# Designing a Minibinder for a DUF306 Protein

The target is a DUF306 domain-containing protein from Terasakiella, possibly just one domain of it. The binding site combines strands with neighbouring loops. Nothing here was measured experimentally: both structures and binding effects are computational predictions.

Target sequence: MKFRFSFLVGACFTLIACDGPTAAENQTVNPWVKAAQNGVEFRGIGNEPPWIVELSAGKMVLLTGYDKNRTEQPYVVNGLSYYTQDYTITKGLGPCHDSMSGEEFKFSVTIQSEHETLKGCGRDLR

Starting binder, 64 residues: QSEEELLERLRRLFSGAFPKLFEEFLRAAARASAGKSLREKLEEFAKSTKNKSFKRFVFSRILQ

This is the structural model for those sequences.
């Protein structure tokens, strides 16, 4: 008989749960892959200041302030520009090289609001 | 009518991203002189509003 005593092992696993976050839950999932799995169709990033924009069907999510500010707004589209209540997001022709990693992206991204313009790079995720 | 068809298209275009501004436009259009077209009223409203994203959308879609 094996180890069908998962209970004995189960008790050990209970102790492991007390050790805080498990590595499996904190594994390094590529954030671009995770966004695509969550239905994001376009993702853009910038670095000075840092920001992330994600466009899903009809919805924009924008992270600013080192992820302290999350804004979620519906959009309408015309061509390569996406318009929300407070933002205009424009995909420009690339190639675009991310200023921090040097990674090449198909699109440049400009995000305009009443107070600032953010610039960076992005790609379609489908 | 042509203007009613345009208004219904504008309602559909704005209902997702700019519902409050569209309501403000309808109220402003109702107060405006009868001699202006719906397009002229929308352009004037967009010029007077402070919302830059709305202005960019109106001028990119209406004035193409």
């Amino acid at each position: 008989m094996k180890f069908r005593f998962s209970f004995l092992v189960g008790a050990c696993f209970t102790l492991i749960a007390c050790d805080g976050p498990t590595a499996a839950e904190n594994q390094t999932v590529n954030p671009w892959v995770k966004a695509a799995q969550n239905g994001v169709e376009f993702r853009g990033i910038g670095n000075e200041p840092p920001w992330i924009v994600e466009l899903s069907a009809g919805k924009m999510v924008l992270l600013t302030g080192y992820d302290k500010n999350r804004t979620e707004q519906p959009y309408v589209v015309n061509g390569l520009s996406y318009y929300t209540q407070d933002y205009t997001i424009t995909k420009g022709l690339g190639p675009c090289h991310d200023s921090m990693s040097g990674e090449e992206f198909k699109f440049s991204v400009t995000i305009q609001s009443e107070h600032e313009t953010l610039k960076g790079c992005g790609r379609d995720l489908r | 009518q042509s203007e009613e068809e345009l208004l219904e298209r504008l309602r559909r275009l704005f209902s997702g991203a700019f519902p409050k501004l569209f309501e403000e436009f309808l109220r402003a259009a109702a107060r405006a002189s009868a001699g202006k077209s719906l397009r002229e009223k929308l352009e004037e409203f967009a010029k007077s509003t402070k919302n830059k994203s709305f202005k960019r959308f109106v001028f990119s879609r209406i004035l193409q």

The binder's helix 4 lays Ser53, Arg56, Phe57 and Ser60 against the target around Tyr83, while binder loops contribute Ala17, Phe18 and Asn51. Every substitution is in the binder. Each variant is built on, and compared with, the working design, meaning the best so far.

## Helix 4 and the binder loops

Problem: What do Lys50Arg and Phe57Arg together do to binding?

Solution: They impair predicted binding, and no reliable pose emerges. Loop residue Lys50 only grazes the target's Glu114, whereas Phe57 rests on its Val76 and Tyr83. A charge probably suits that nonpolar surface poorly, although the pairing leaves the cause open.

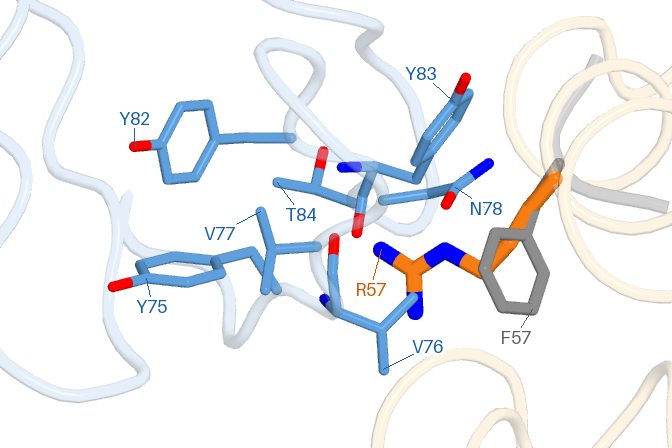
Phe57Arg overlaid on the earlier pose near target Val76 and Tyr83, with the old side chain gray, the new one orange and target residues blue. Only one of the repeated predictions is pictured each time, with dashes for its possible hydrogen bonds; only those that persist from model to model count as bonds in the text.

Problem: If Asn51Pro and Phe57Arg were made, would binding suffer?

Solution: Yes, predicted binding suffers greatly, and the complex cannot be placed with confidence. Besides removing the ring at 57, this variant replaces Asn51, which hydrogen-bonds to the target's Gln85 backbone, with a proline that cannot donate such a bond.

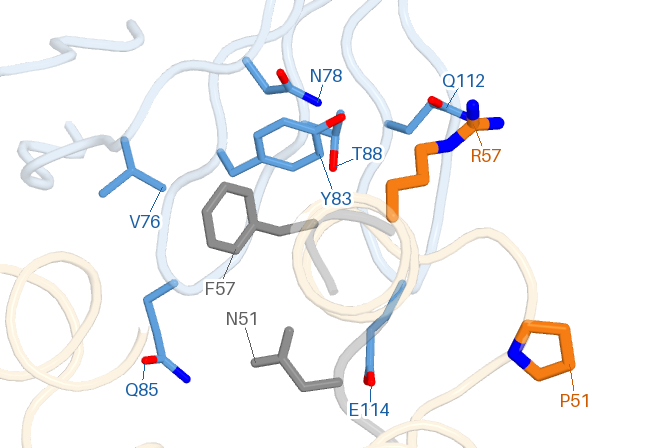
Phe57Arg and Asn51Pro overlaid on the earlier pose near target Val76, Tyr83 and Gln85.

Problem: With Leu21Ile, would the binder hold on more firmly?

Solution: No, the modelled hold is about as firm as before. Either side chain on helix 2 merely brushes the target's Gln85, so this peripheral position seems to tolerate a similar nonpolar shape. Leu21 stays.

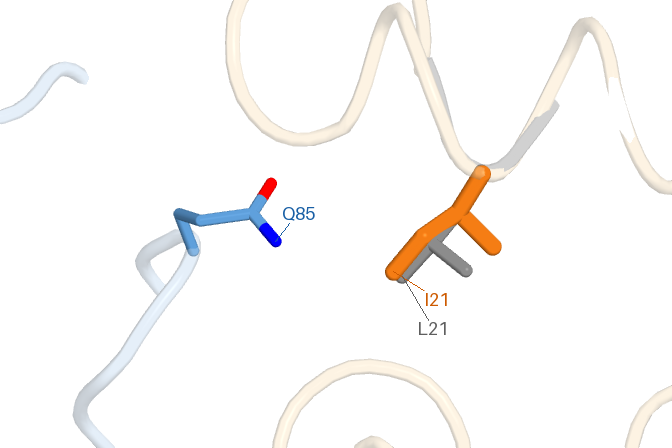
Leu21Ile beside target Gln85.

Problem: How do Ala17Gly, Lys52Leu and Ser60Ile affect binding?

Solution: They severely impair predicted binding, leaving the pose uncertain. Ala17 sits against the target's Tyr75 and Val76, Lys52 against its Glu114, and Ser60 hydrogen-bonds to its Asn78 and Tyr83. Losing the methyl group, the charge or the hydroxyl could each contribute.

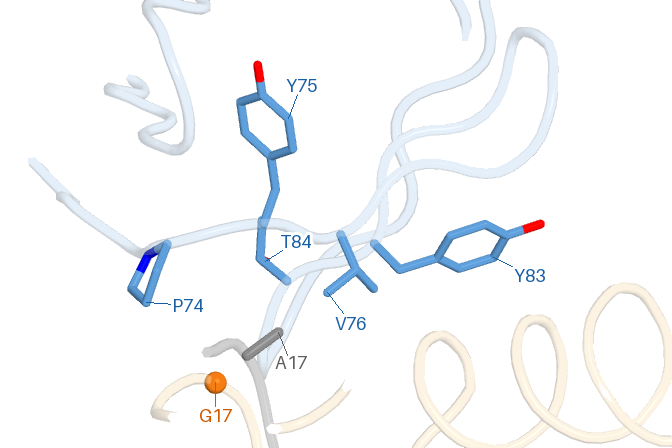
Ala17Gly overlaid on the earlier pose near target Tyr75 and Val76.

Problem: Would binding suffer with Arg61His?

Solution: Yes, it is expected to weaken, and no dependable pose is found. Arg61, on helix 4, only skims the target's Val77 and Asn78, so contacts explain little. A long, positively charged side chain may matter here.

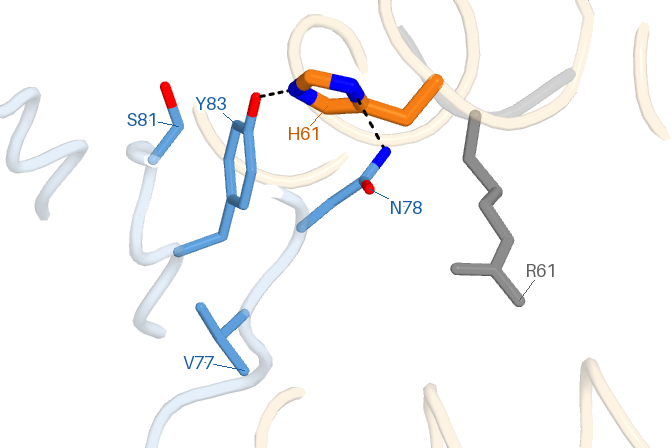
Arg61His near target Val77 and Asn78.

Problem: Would Ala17Asp, Asn51Ala and Ser60Asp give a firmer hold?

Solution: No, the predicted hold is far weaker, with no trustworthy placement. Position 17 brings a charge toward the target's nonpolar Val76, position 51 loses the amide suited to its Gln85 backbone, and an acid replaces the hydroxyl facing its Asn78. These effects cannot be separated.

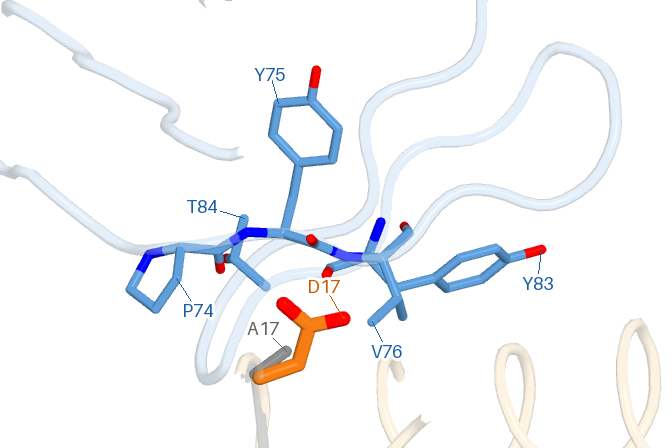
Ala17Asp overlaid on the earlier pose near target Tyr75 and Val76.

## Helix 1 and the rim of the site

Problem: What does Arg9Glu do to binding?

Solution: It greatly enhances predicted binding, and this variant becomes the working design. Neither side chain on helix 1 keeps steady contact with the target, though binder Phe57 now also reaches the target's Asn78. That hardly explains so large a gain; reducing the binder's excess positive charge may help indirectly.

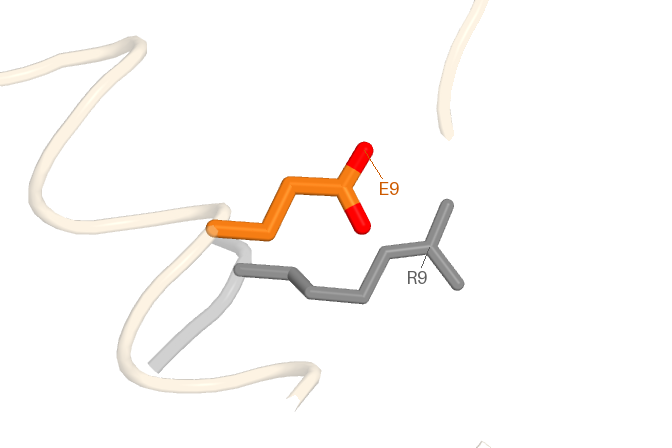
Arg9Glu, with no target residue close enough to draw.

Problem: If Arg56Leu and Ser60Glu were made, would binding suffer?

Solution: Yes, sharply, according to the prediction. Arg56 lies against the target's Tyr83, Thr88 and Gln112 and hydrogen-bonds to Thr88; nonpolar leucine keeps only Tyr83. Glu60 still bonds to Tyr83 but gives up serine's bonds to target Asn78, which Phe57 also leaves. The lost polar links are a plausible cause.

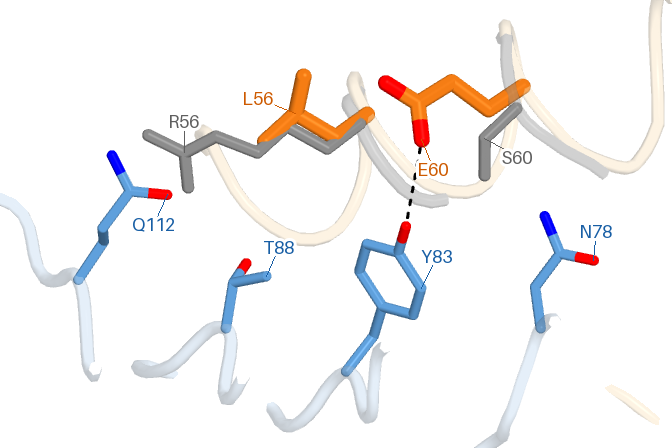
Arg56Leu and Ser60Glu with target Asn78, Tyr83, Thr88 and Gln112.

Problem: Had Leu13Phe and Ala17Met been introduced, would the binder hold more firmly?

Solution: No, much less firmly in the model, which settles on no clear pose. Leu13, on helix 1, grazes the target's Val76, and Ala17 already fits against its Tyr75 and Val76. Enlarging both may crowd this strand.

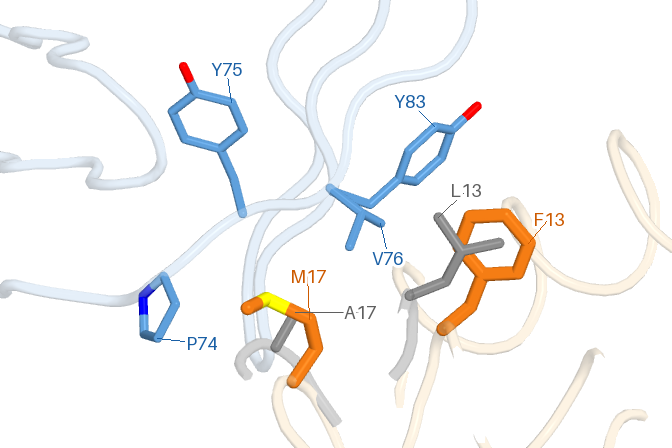
Ala17Met and Leu13Phe near target Tyr75 and Val76.

Problem: What effect does Arg61Lys have on binding?

Solution: It leaves predicted binding essentially unchanged, and the working design keeps Arg61. Arginine now rests on the target's Asn78, and lysine does likewise. Unlike histidine, lysine preserves length and charge, which may be why it is tolerated.

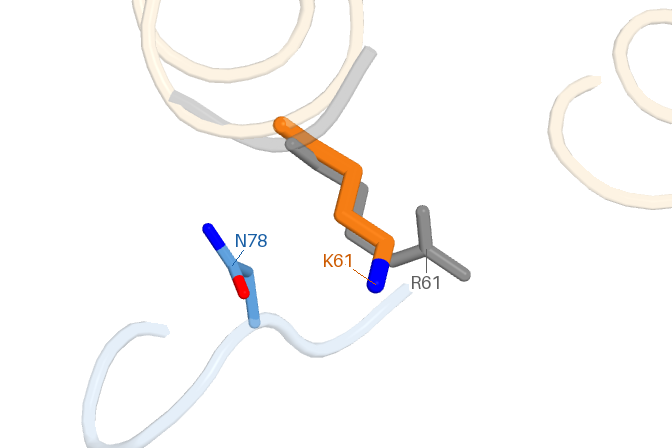
Arg61Lys beside target Asn78.

Problem: Would Lys52Arg with Arg56Asn harm binding?

Solution: Yes, computed binding falls. Where Lys52 now just brushes the target's Glu114, Arg52 forms hydrogen bonds with its Ser113 and Glu114. Asn56 keeps the Tyr83 contact and Thr88 bond but no longer packs against target Thr88 or Gln112, and Phe57 loses target Asn78. New bonds at the rim apparently do not offset these losses.

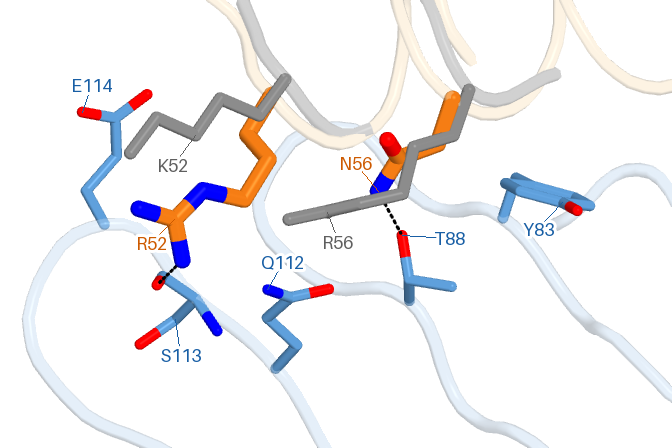
Arg56Asn and Lys52Arg with target Tyr83, Thr88, Gln112, Ser113 and Glu114.

Problem: Would Leu13Phe and Ala17Tyr tighten the hold?

Solution: No, the predicted hold is far looser and the pose unresolved. Rings replace the smaller side chains beside the target's Tyr75 and Val76. Crowding is again plausible, but Leu13Phe appears in both enlarged pairs, so position 17 cannot be singled out.

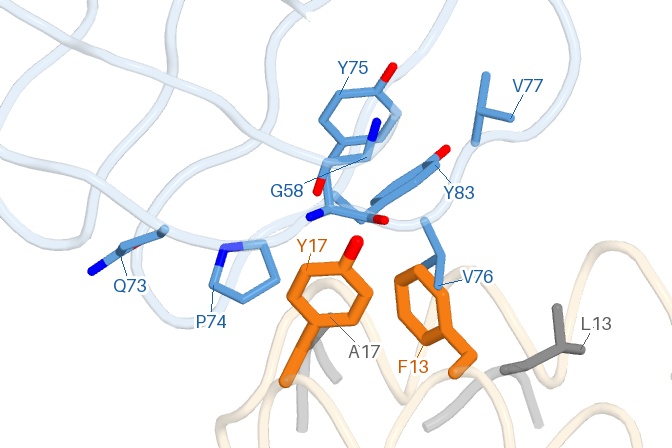
Ala17Tyr and Leu13Phe overlaid on the earlier pose near target Pro74, Tyr75 and Val76.

## Around the target's Tyr83 and its adjoining loop

Problem: What do Phe18Tyr and Ser60Phe do to binding?

Solution: They strongly impair predicted binding, and no convincing pose remains. Phe18 nestles against the target's Tyr83, Thr84 and Gln85, where an added hydroxyl may not fit. Phenylalanine at 60 brings bulk and lacks serine's hydrogen-bonding side chain. Either could be responsible.

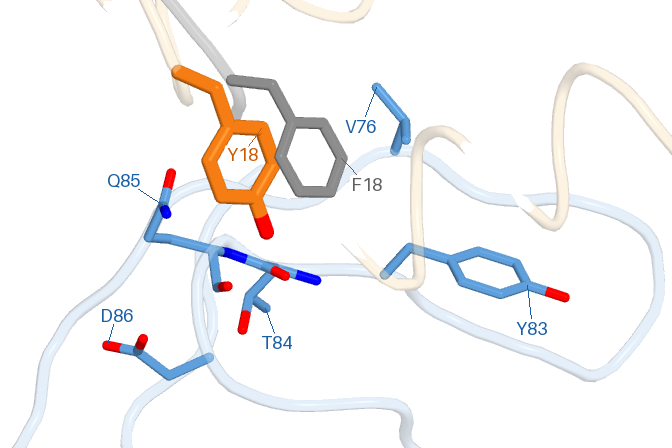
Phe18Tyr overlaid on the earlier pose near target Tyr83, Thr84 and Gln85.

Problem: If Ala32Ser, Ser53Asn and Arg61Lys were made, would binding suffer?

Solution: No, predicted binding improves, and all three enter the working design. Ser53 bonds to the target's Thr84 and Tyr87 backbones; the longer Asn53 instead bonds to its Gln85 and Thr88 backbones and leans on Tyr87, while still bonding to the Thr88 side chain. Binder Leu13 settles onto target Val76, though Arg56 loses packing with target Thr88 and Gln112, and Ser60 its bond to Tyr83. Loop position 32 makes no steady contact and Arg61Lys alone was neutral, so Asn53 is the likeliest contributor, but it is not tested alone.

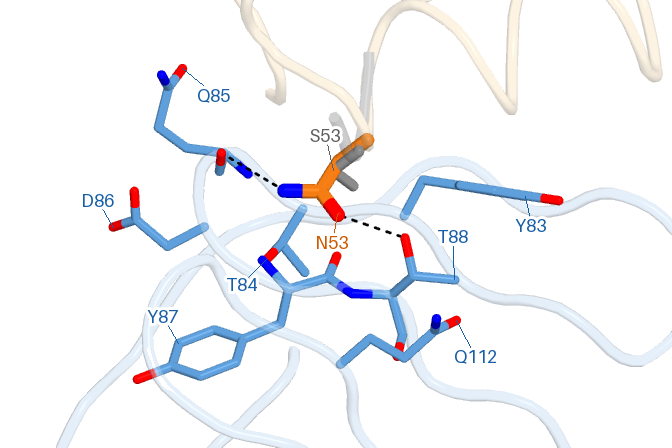
Ser53Asn with target Thr84, Gln85, Tyr87 and Thr88.

Problem: With Phe18Thr and Phe57Trp, would the binder hold more firmly?

Solution: No, far less firmly by prediction, and its placement is unreliable. Both phenylalanines contact the target's Tyr83. Threonine may be too small to cover that surface, and tryptophan too large for the space between target Val76, Asn78 and Tyr83.

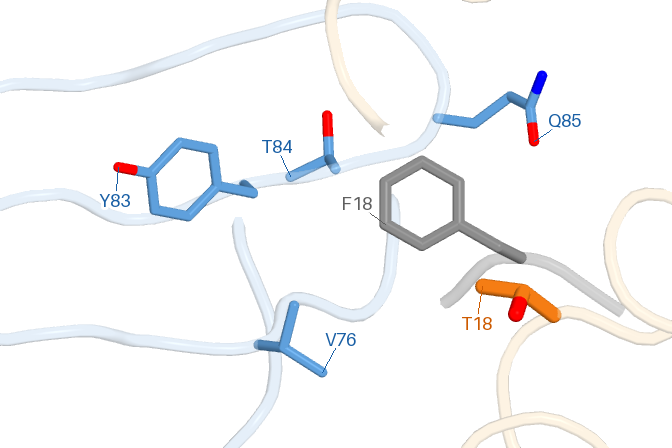
Phe18Thr overlaid on the earlier pose near target Tyr83, Thr84 and Gln85.

Problem: What does Phe57Val alone do to binding?

Solution: It greatly impairs modelled binding. Valine still meets the target's Val76 and Tyr83 but no longer reaches Asn78. Binder Phe18 loses target Tyr83, and Asn53 shifts from target Gln85 toward Tyr83 and Thr84. Being nonpolar seems insufficient here: the ring's size and shape probably also keep neighbouring contacts in place.

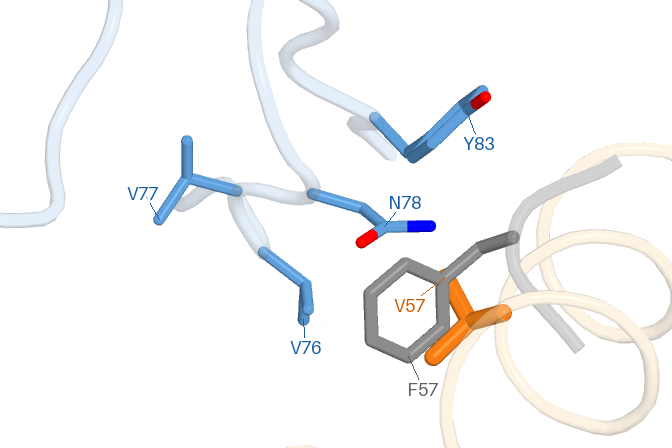
Phe57Val with target Val76, Val77, Asn78 and Tyr83.

Problem: Would binding suffer under Ala17Phe, Phe18Tyr and Phe57Arg?

Solution: Yes, the predicted loss is large, with no well-defined pose. Position 17 grows against the target's Tyr75, while both phenylalanines on its Tyr83 become more polar. This fits a preference for snug nonpolar packing without isolating any substitution.

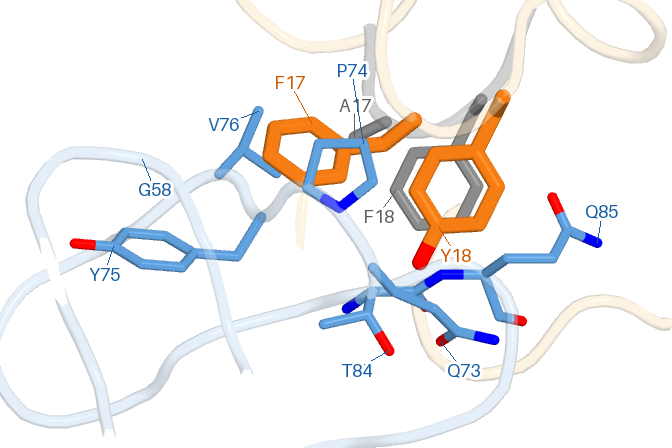
Phe18Tyr and Ala17Phe overlaid on the earlier pose near target Tyr75, Val76, Thr84 and Gln85.

Problem: Would Arg56Glu and Phe57Arg make the hold firmer?

Solution: No, it is expected to be much weaker, and the pose is in doubt. Arg56 lies on the target's Tyr83 and bonds to its Thr88. Reversing that charge while replacing the adjacent ring probably disturbs the centre of the interface.

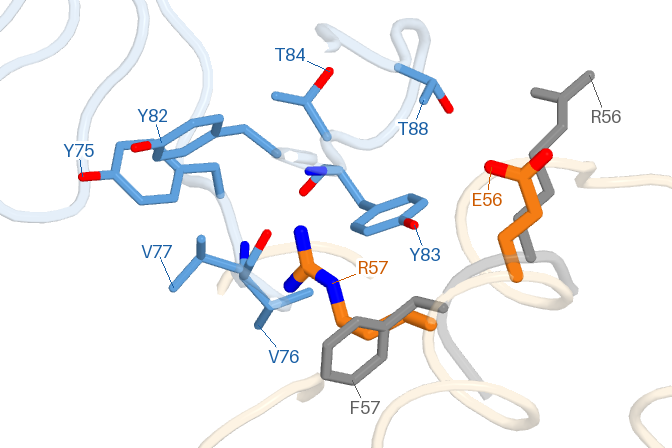
Phe57Arg and Arg56Glu overlaid on the earlier pose near target Val76, Tyr83 and Thr88.

## The binder surface beyond the site

Problem: What do Glu3Asp and Arg31Glu do to binding?

Solution: They enhance predicted binding, and both are kept. These positions, on helices 1 and 2, make no steady target contact before or after. Binder Phe14 and Phe18 now pack against the target's Val76 in place of Leu13. The effect seems indirect, and although another arginine becomes glutamate, neither substitution can take sole credit.

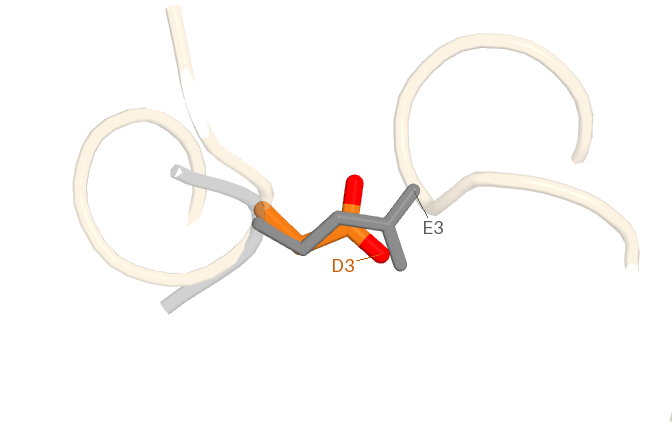
Glu3Asp, with no target residue close enough to draw.

## What the site asks of a binder

The best design overall carries Glu3Asp, Arg9Glu, Arg31Glu, Ala32Ser, Ser53Asn and Arg61Lys. It is predicted to bind far better than the start, with a confidently modelled interface.

Final binder: QSDEELLEELRRLFSGAFPKLFEEFLRAAAESSAGKSLREKLEEFAKSTKNKNFKRFVFSKILQ

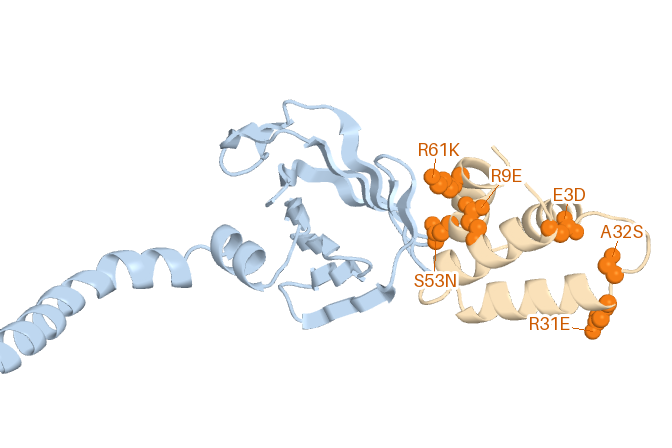
The final complex, with the target pale blue, the binder pale orange and side chains that differ from the start as orange spheres.

The predictions favor a phenylalanine cluster on the target's Val76 and Tyr83: binder Phe57, which has the most direct support, with Phe18 and, at the edge, Phe14. Beside it, they favor a small alanine at 17 against target Pro74 and Tyr75.

Around this core, they favor polar side chains: binder Asn51 and Asn53 for the target's exposed backbone near Gln85, Arg56 for its Thr88, and Ser60 with lysine or arginine at 61 for its Asn78. Away from the site, they favor glutamate over arginine at 9, and possibly at 31.

They disfavor valine at 57 and histidine at 61. More tentatively, because those substitutions came in combinations, they argue against charge or extra bulk at 17 and 57, and against replacing Phe18, Asn51, Arg56 or Ser60.